Designing a minibinder against lipoate--protein ligase

Our target is lipoate--protein ligase from Nitrososphaerota.

Here is the target sequence: MNSNQDEIITAATTTKLGKIIKIKLAYKQESQLIHSIRITGDFFVHPEETIEQLEQGLCGVKLEKEDLKNKIQLVLKNSEFFGFEIDSLVDVILGTKGDKNKI

And here is the starting minibinder: SIFFYYYLRRAKEALEIAKKEYIEDEEIAKEIEELLEKLGLENLAYYYRIVKKKGDKKEFIRLIKRLQRTAEEL

Folding the sequences together gives this model.
Amino acid sequence: MNSNQDEIITAATTTKLGKIIKIKLAYKQESQLIHSIRITGDFFVHPEETIEQLEQGLCGVKLEKEDLKNKIQLVLKNSEFFGFEIDSLVDVILGTKGDKNKI
Amino acid sequence: SIFFYYYLRRAKEALEIAKKEYIEDEEIAKEIEELLEKLGLENLAYYYRIVKKKGDKKEFIRLIKRLQRTAEEL
Repeated sequence: MNSNQDEIITAATTTKLGKIIKIKLAYKQESQLIHSIRITGDFFVHPEETIEQLEQGLCGVKLEKEDLKNKIQLVLKNSEFFGFEIDSLVDVILGTKGDKNKI
Repeated sequence: SIFFYYYLRRAKEALEIAKKEYIEDEEIAKEIEELLEKLGLENLAYYYRIVKKKGDKKEFIRLIKRLQRTAEEL
């Protein structure tokens, strides 16, 4: 059941950036702003709370390459992470829009 | 594959045990590492070895909870 206002669209994908990455994305259709995002898979981020900070920090960010890259770089600035590269993660998040209603 | 979901179930069980016992049961700790590798989570298995070796119990419990979340989302 849908309305024609700035609807929240959910999408999900499972892909590989060397290893498995799963994205669950909810975003506002007209503004293209992230409503919520979950990022999990075969990677690590230290300190461990950094991944939750990234998920929270991406809320309200526009689904465009430079906007995503800038926020991800900022949140991960003082962290150690392994299993993905930032540019690849950006591409996976952007590609998730093509998987609407897949969960 | 049918083996993937079997290993996933085993991993969930082992992770719950490890959370309750911290890292003092070496057999459970080794089983978790092996299950992570069988699930194709090689980066997490590597990180798990590092965290286990450090012996920081707070960091270990956080990692176990993260691994539990990962297992539920696979």

Every structure and binding outcome we discuss comes from prediction, and none has been measured.

We begin with E59T+E73D in the binder, and the predicted verdict is improved binding. In the binder's fourth helix, E59 hydrogen-bonds to target H46, which threonine only grazes. Further along, E73 makes a backbone hydrogen bond with target K22 and rests against T40. The shorter aspartate keeps those contacts, adds salt bridges to target K24 and R38, and hydrogen-bonds to T40. That looks like a good fit to a basic patch, though we cannot divide the credit between the substitutions. Both go into our working design.

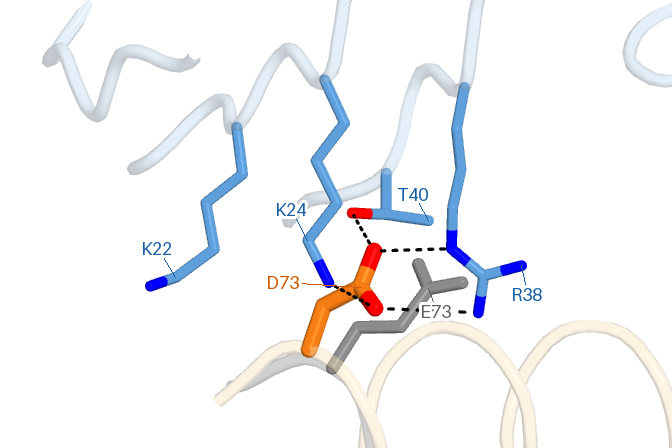
E73D, with the old side chain in gray, the new one in orange, and target K22, K24, R38 and T40 in blue. Dashes in these pictures mark polar contacts in a single prediction; some don't hold up in repeat predictions, and the text doesn't count them.

Next comes Y22G, which is predicted to reduce affinity. Binder Y22 sits in a loop with no lasting target contact, and the variant cannot be placed reliably on the target, so contacts offer no explanation. Perhaps the flexible glycine loosens the binder's own fold. We keep the tyrosine.

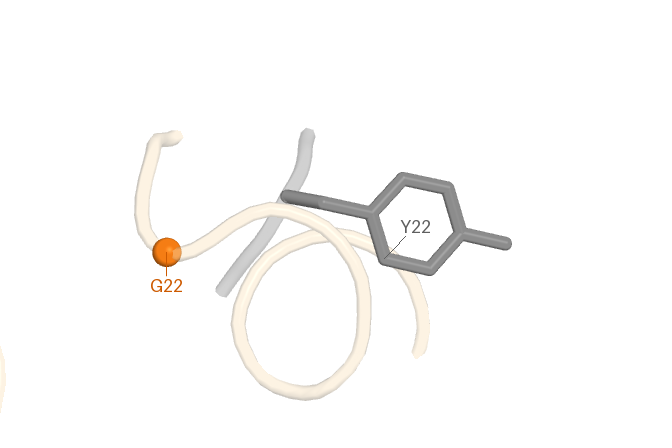
Y22G, overlaid on the earlier design's pose, with no target residue near enough to draw.

With D73L, we expect a poorer binder than the working design. Leucine keeps the backbone bond to target K22 and still touches T40, but it cannot form aspartate's salt bridges to K24 and R38 or its side-chain hydrogen bond to T40. This single change suggests that the carboxylate matters here, and D73 stays.

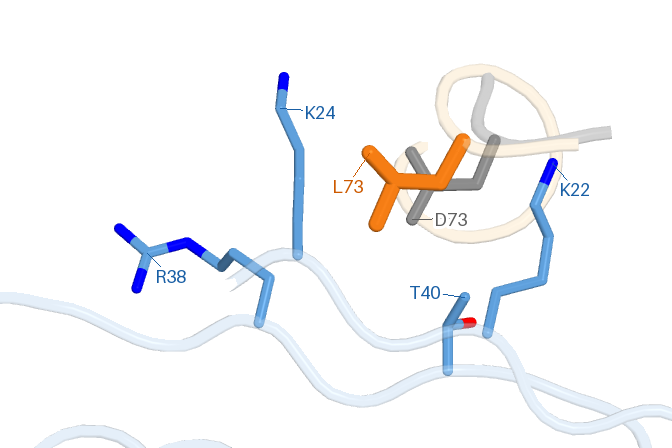
D73L beside target K22, K24, R38 and T40.

With N43L, the modelled complex seems more tightly bound. In the binder's third helix, N43 lies against target D42 and F82 and hydrogen-bonds to the backbone of D42. Leucine gives up that side-chain bond, keeps its own backbone bond and the packing, and also reaches target K19. The aromatic ring and the lysine's hydrocarbon stem plausibly suit a nonpolar neighbor. We carry L43 forward.

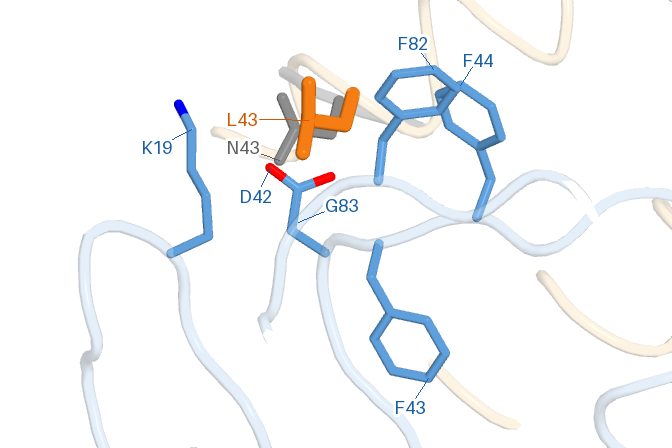
N43L among target residues including K19, D42 and F82.

The binder bearing E42H is predicted to engage the target about as tightly as the working design does. Binder E42, also in the third helix, forms a salt bridge with target K19. Histidine loses it but retains the backbone hydrogen bond to target D42, while binder L63 gains contact with target E48. The bridge may be dispensable, or its loss may be offset. We stay with E42.

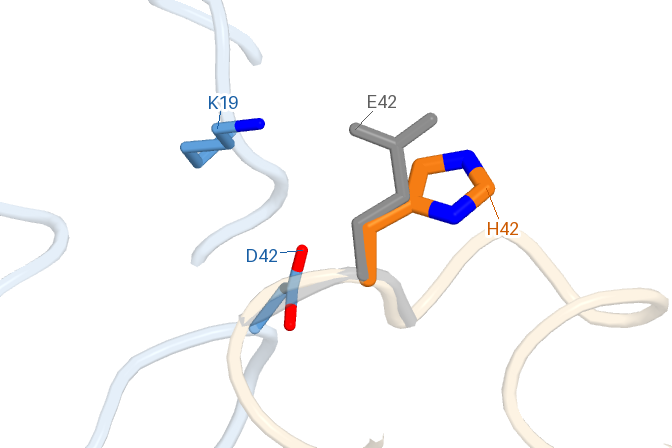
E42H with target K19 and D42.

For L43S, the computed verdict is worsened binding. Serine still touches target D42 and F82 and keeps the backbone bond, but it lacks leucine's contact with K19. Asparagine lacked that contact too, which suggests that these polar side chains cover the patch less well. Leucine remains.

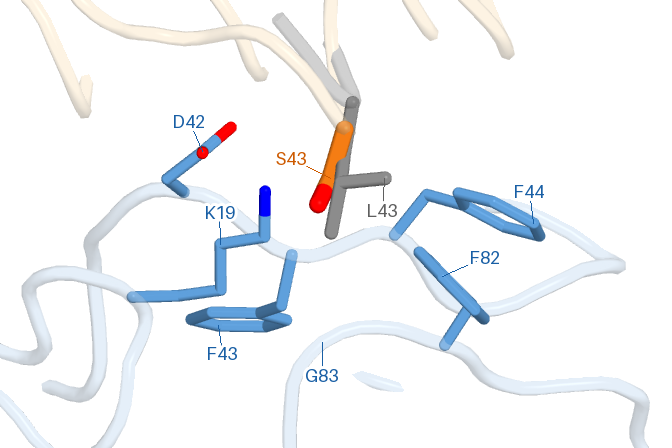
L43S near target K19, D42, F44 and F82.

R62Y is annotated as affinity-reducing in the prediction. From the binder's fourth helix, R62 leans on target E48 and forms a salt bridge with E49. Tyrosine lies against both glutamates but brings no positive charge. Packing alone seems a poor exchange for charge pairing on this acidic helix, so we keep R62.

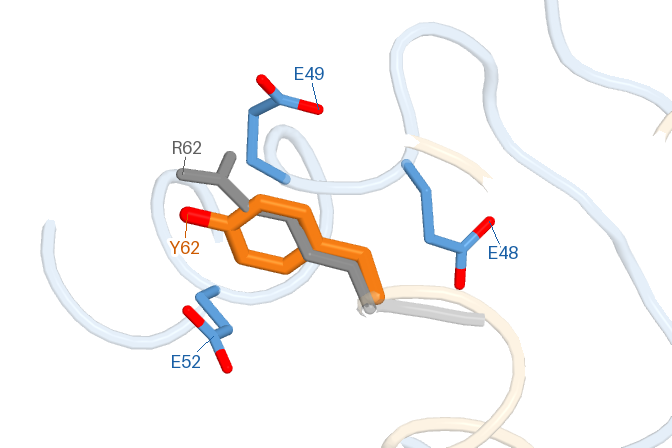
R62Y facing target E48, E49 and E52.

Now take L43H+L74Y, predicted to be a far poorer binder than the working design. Beforehand, binder L43 nestles against target K19, D42 and F82, while the binder's last residue, L74, only brushes target K22. The variant has no dependable pose from which to read new contacts. A polar ring may suit position 43 badly, but either substitution could be responsible, and we take neither.

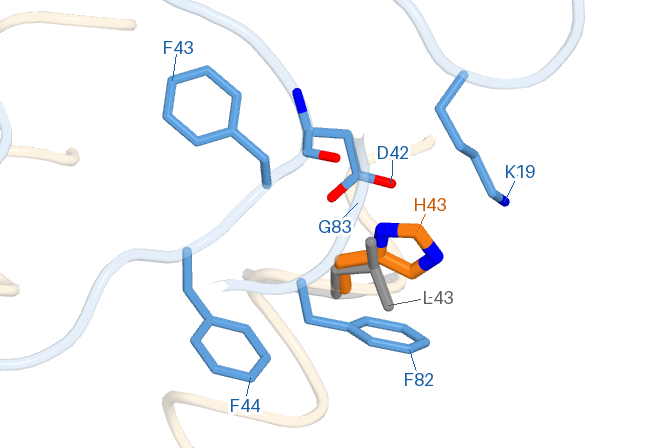
L43H with surrounding target residues, including K19, D42 and F82.

With E42Q+L44F, the modelled complex seems much more loosely bound. Binder E42 and L44 both make backbone hydrogen bonds to target D42, and E42 also pairs with target K19. The variant's placement is uncertain. Since E42H loses the charge at no apparent cost, we might suspect that phenylalanine crowds the target loop, but L44F is never tried alone. Both substitutions are dropped.

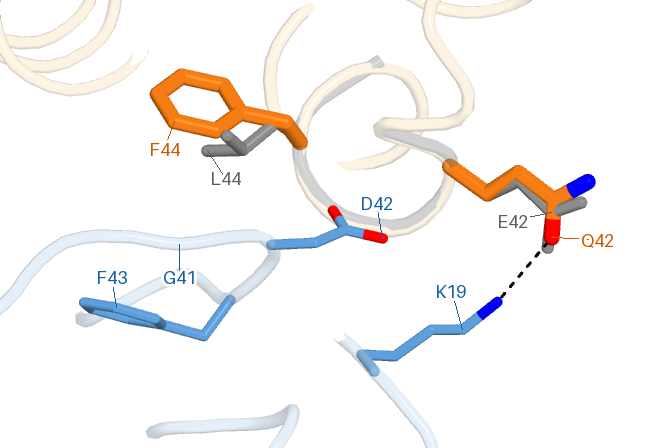
E42Q+L44F beside target K19, G41, D42 and F43.

The binder bearing L43Y+R69Y is expected to engage the target less tightly than the working design does. Tyrosine at 43 keeps leucine's partners and spreads onto target F43, F44 and G83. In the binder's fourth helix, tyrosine at 69 still touches target R38, but loses arginine's backbone bond to it, the packing on T40 and the salt bridge to E55. Binder D73 also loses its bridge to target R38. The broader packing may not repay those losses, and the working design stands.

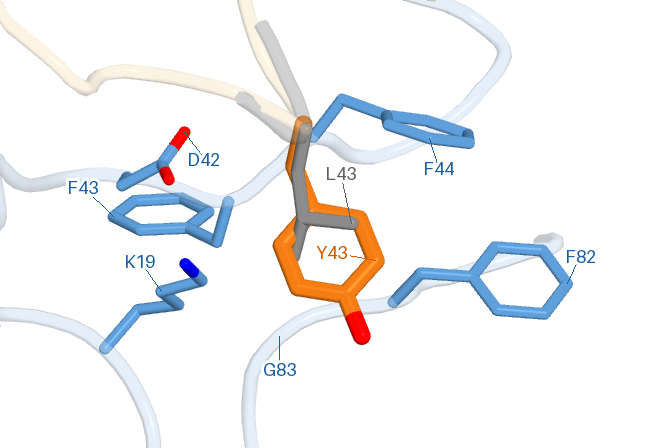
L43Y amid target K19, D42, F43, F44, F82 and G83.

For E42H+R66K, our predicted verdict is weaker binding. Histidine again gives up the bridge to target K19. At 66, in the binder's fourth helix, lysine keeps arginine's hydrogen bond to the backbone of target F43, shifts its packing from F43 to F44, and loses the bridge to E48. Binder R62 takes over that bridge, while binder Y47 loses its hydrogen bond to target H46. E42H alone is roughly neutral, so suspicion falls on the lysine or on the combination. We keep neither.

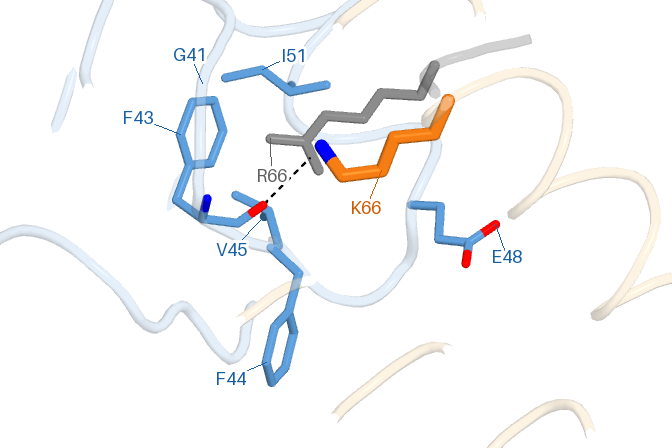
R66K near target F43, F44, E48 and I51.

L74K comes out as strongly affinity-reducing in the computation. The binder's terminal leucine hardly meets target K22, and the lysine variant settles into no trustworthy pose. A positive charge might be unwelcome near that basic patch, but the contacts do not explain so large a drop. L74 stays.

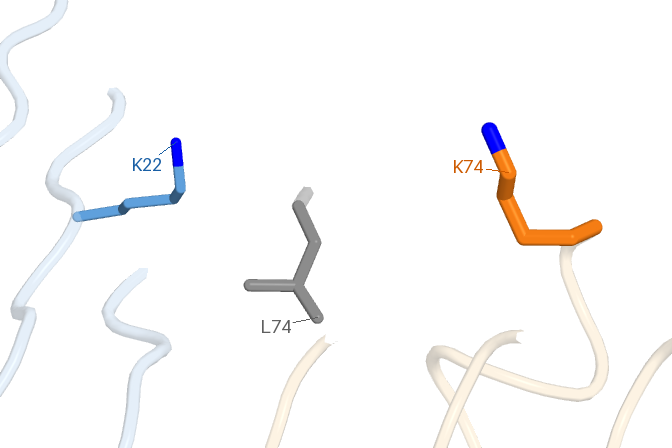
L74K, overlaid on the earlier design's pose, next to target K22.

Y47R is predicted to make a better binder than the working design. From the binder's third helix, Y47 contacts target F44, H46 and E48 and hydrogen-bonds to H46. Arginine keeps the packing against F44 and forms a salt bridge with E48, and binder L43 now reaches target F44 as well. Arginine seems to serve both sides of this site, offering a long stem to the ring and a charged tip to the acid. We adopt R47.

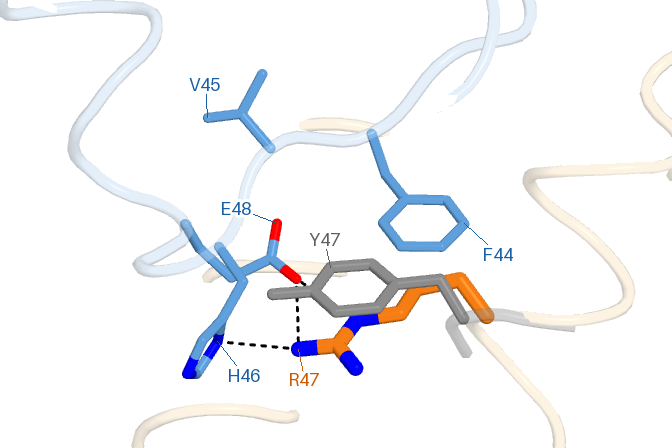
Y47R alongside target F44, V45, H46 and E48.

With R66Y+T70Y, the computed complex seems far more loosely bound. In the current working design, binder R66 rests on target I51 and binder T70 on target G41. The tyrosines preserve those contacts. Binder Y66 adds target F43 and a hydrogen bond to the backbone of G41, and binder Y70 adds target T40. These gains do not account for the result, though bulky rings on adjacent helical turns may strain the fit. We set the pair aside.

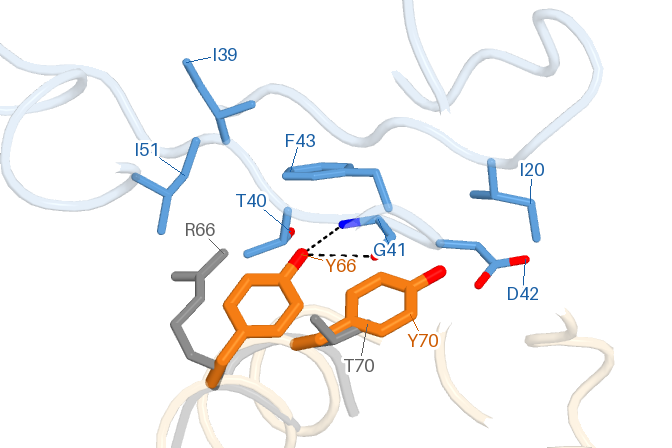
R66Y+T70Y with target residues including T40, G41, F43 and I51.

The binder bearing L41R+R69D is predicted to hold the target much less tightly than the working design does. Binder L41, in a loop, lies against target D42, while binder R69 contacts target R38 and bridges to E55. No reliable pose emerges for the variant. Aspartate could turn the attraction to E55 into repulsion, but we cannot separate that from the loop change. Neither is retained.

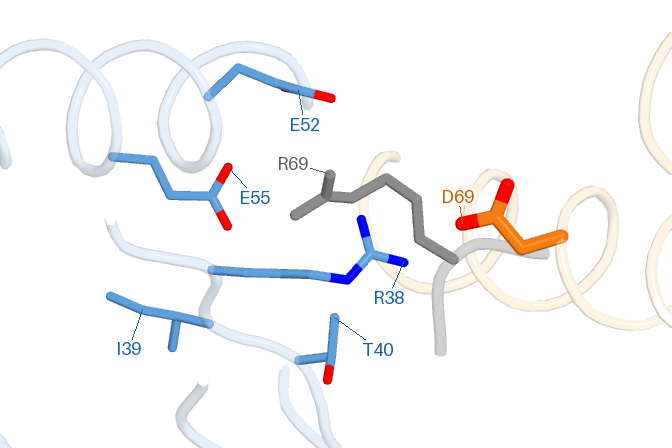
R69D, overlaid on the earlier design's pose, with target R38, I39, T40, E52 and E55.

For E21N+R66N, the predicted verdict is greatly improved binding. Position 21, in the binder's first helix, has no consistent target contact before or after. At 66, arginine's packing on target I51 gives way to a hydrogen bond from asparagine to the backbone of target E48. Elsewhere, binder Y46 meets target F44, binder R47 meets target H46, and binder R69 hydrogen-bonds to the backbone of target I39. A smaller residue at 66 may let its neighbors settle in, although N21 could contribute through the fold. Both join the working design.

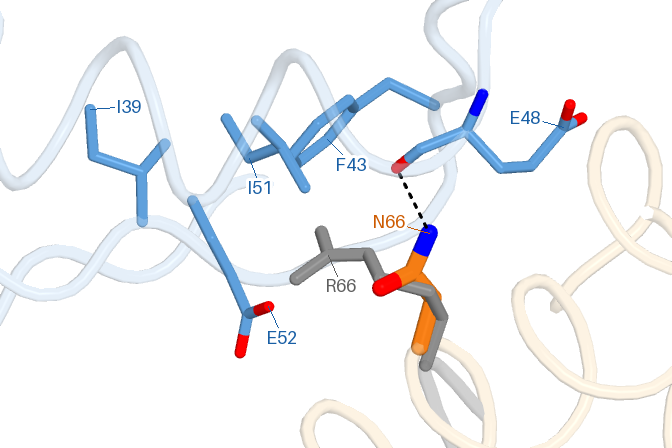
R66N among target I39, F43, E48, I51 and E52.

The computed annotation for R47L+E72D is sharply affinity-reducing. Leucine at 47 still touches target F44, but arginine's hydrogen bond to H46 and salt bridge to E48 disappear, and binder L43 and Y46 slip off target F44. In the binder's fourth helix, E72 only skims target R38, and aspartate has no regular partner. The polar losses at 47 are the more visible explanation, though the pair leaves that unproven. We keep R47 and E72.

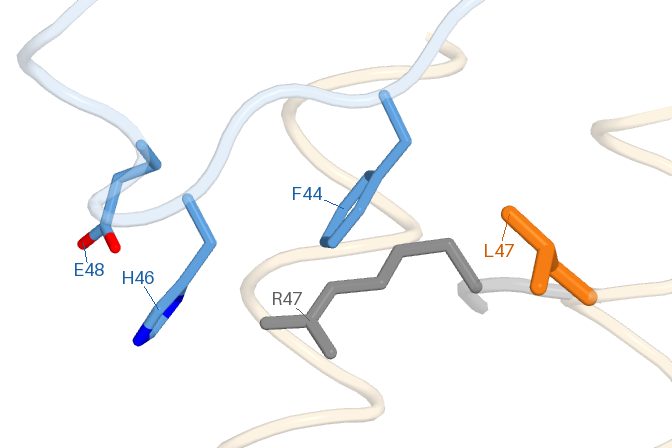
R47L beside target F44, H46 and E48.

With R69L, we expect a far poorer binder than the working design. By now binder R69 bridges to target E52 and E55, hydrogen-bonds to the backbone of I39, and lies along R38 and T40. Leucine retains only the backbone bond to R38. Arginine's reach and charge apparently outweigh the cost of sitting near another positive residue, so R69 stays.

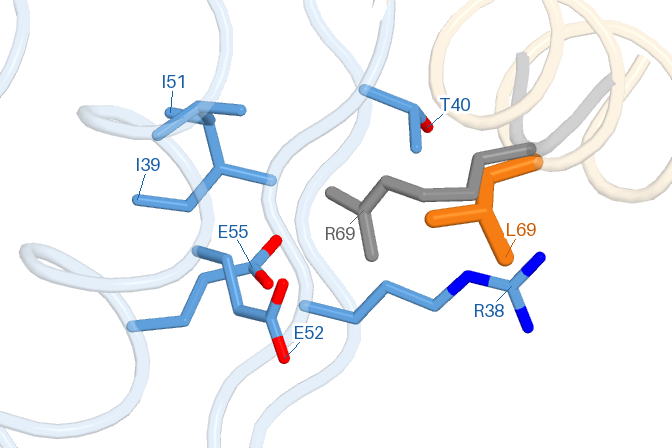
R69L with target R38, I39, T40, E52 and E55 among the residues drawn.

The best design overall therefore carries E21N+N43L+Y47R+E59T+R66N+E73D. It is predicted to bind far better than the starting design, and its interface is modelled with confidence.

Here is its sequence: SIFFYYYLRRAKEALEIAKKNYIEDEEIAKEIEELLEKLGLELLAYRYRIVKKKGDKKTFIRLIKNLQRTAEDL

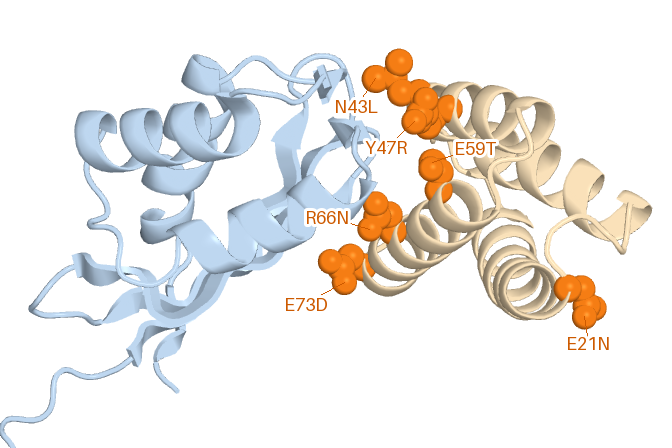
The whole final complex, with the target in pale blue, the binder in pale orange, and side chains that differ from the start as orange spheres.

So what does this target want from a binder? The predictions favor backbone hydrogen bonds from binder positions 42 to 44 onto target D42, with leucine at 43 rather than a small polar residue. They favor arginine at 47, spanning target F44, H46 and E48, and arginines at 62 and 69 facing the target's acidic helix. At 73 they favor aspartate, pairing with target K24 and R38. Compact polar residues at 66 and 70, bonding to the target's backbone, also appear suitable, although that evidence comes only from paired substitutions.

The predictions disfavor trading those charged side chains for leucine or tyrosine, and placing large rings at 66 and 70 together. They also warn against treating residues with little target contact as free to change, since glycine at binder position 22 and lysine at 74 both weaken the computed binding.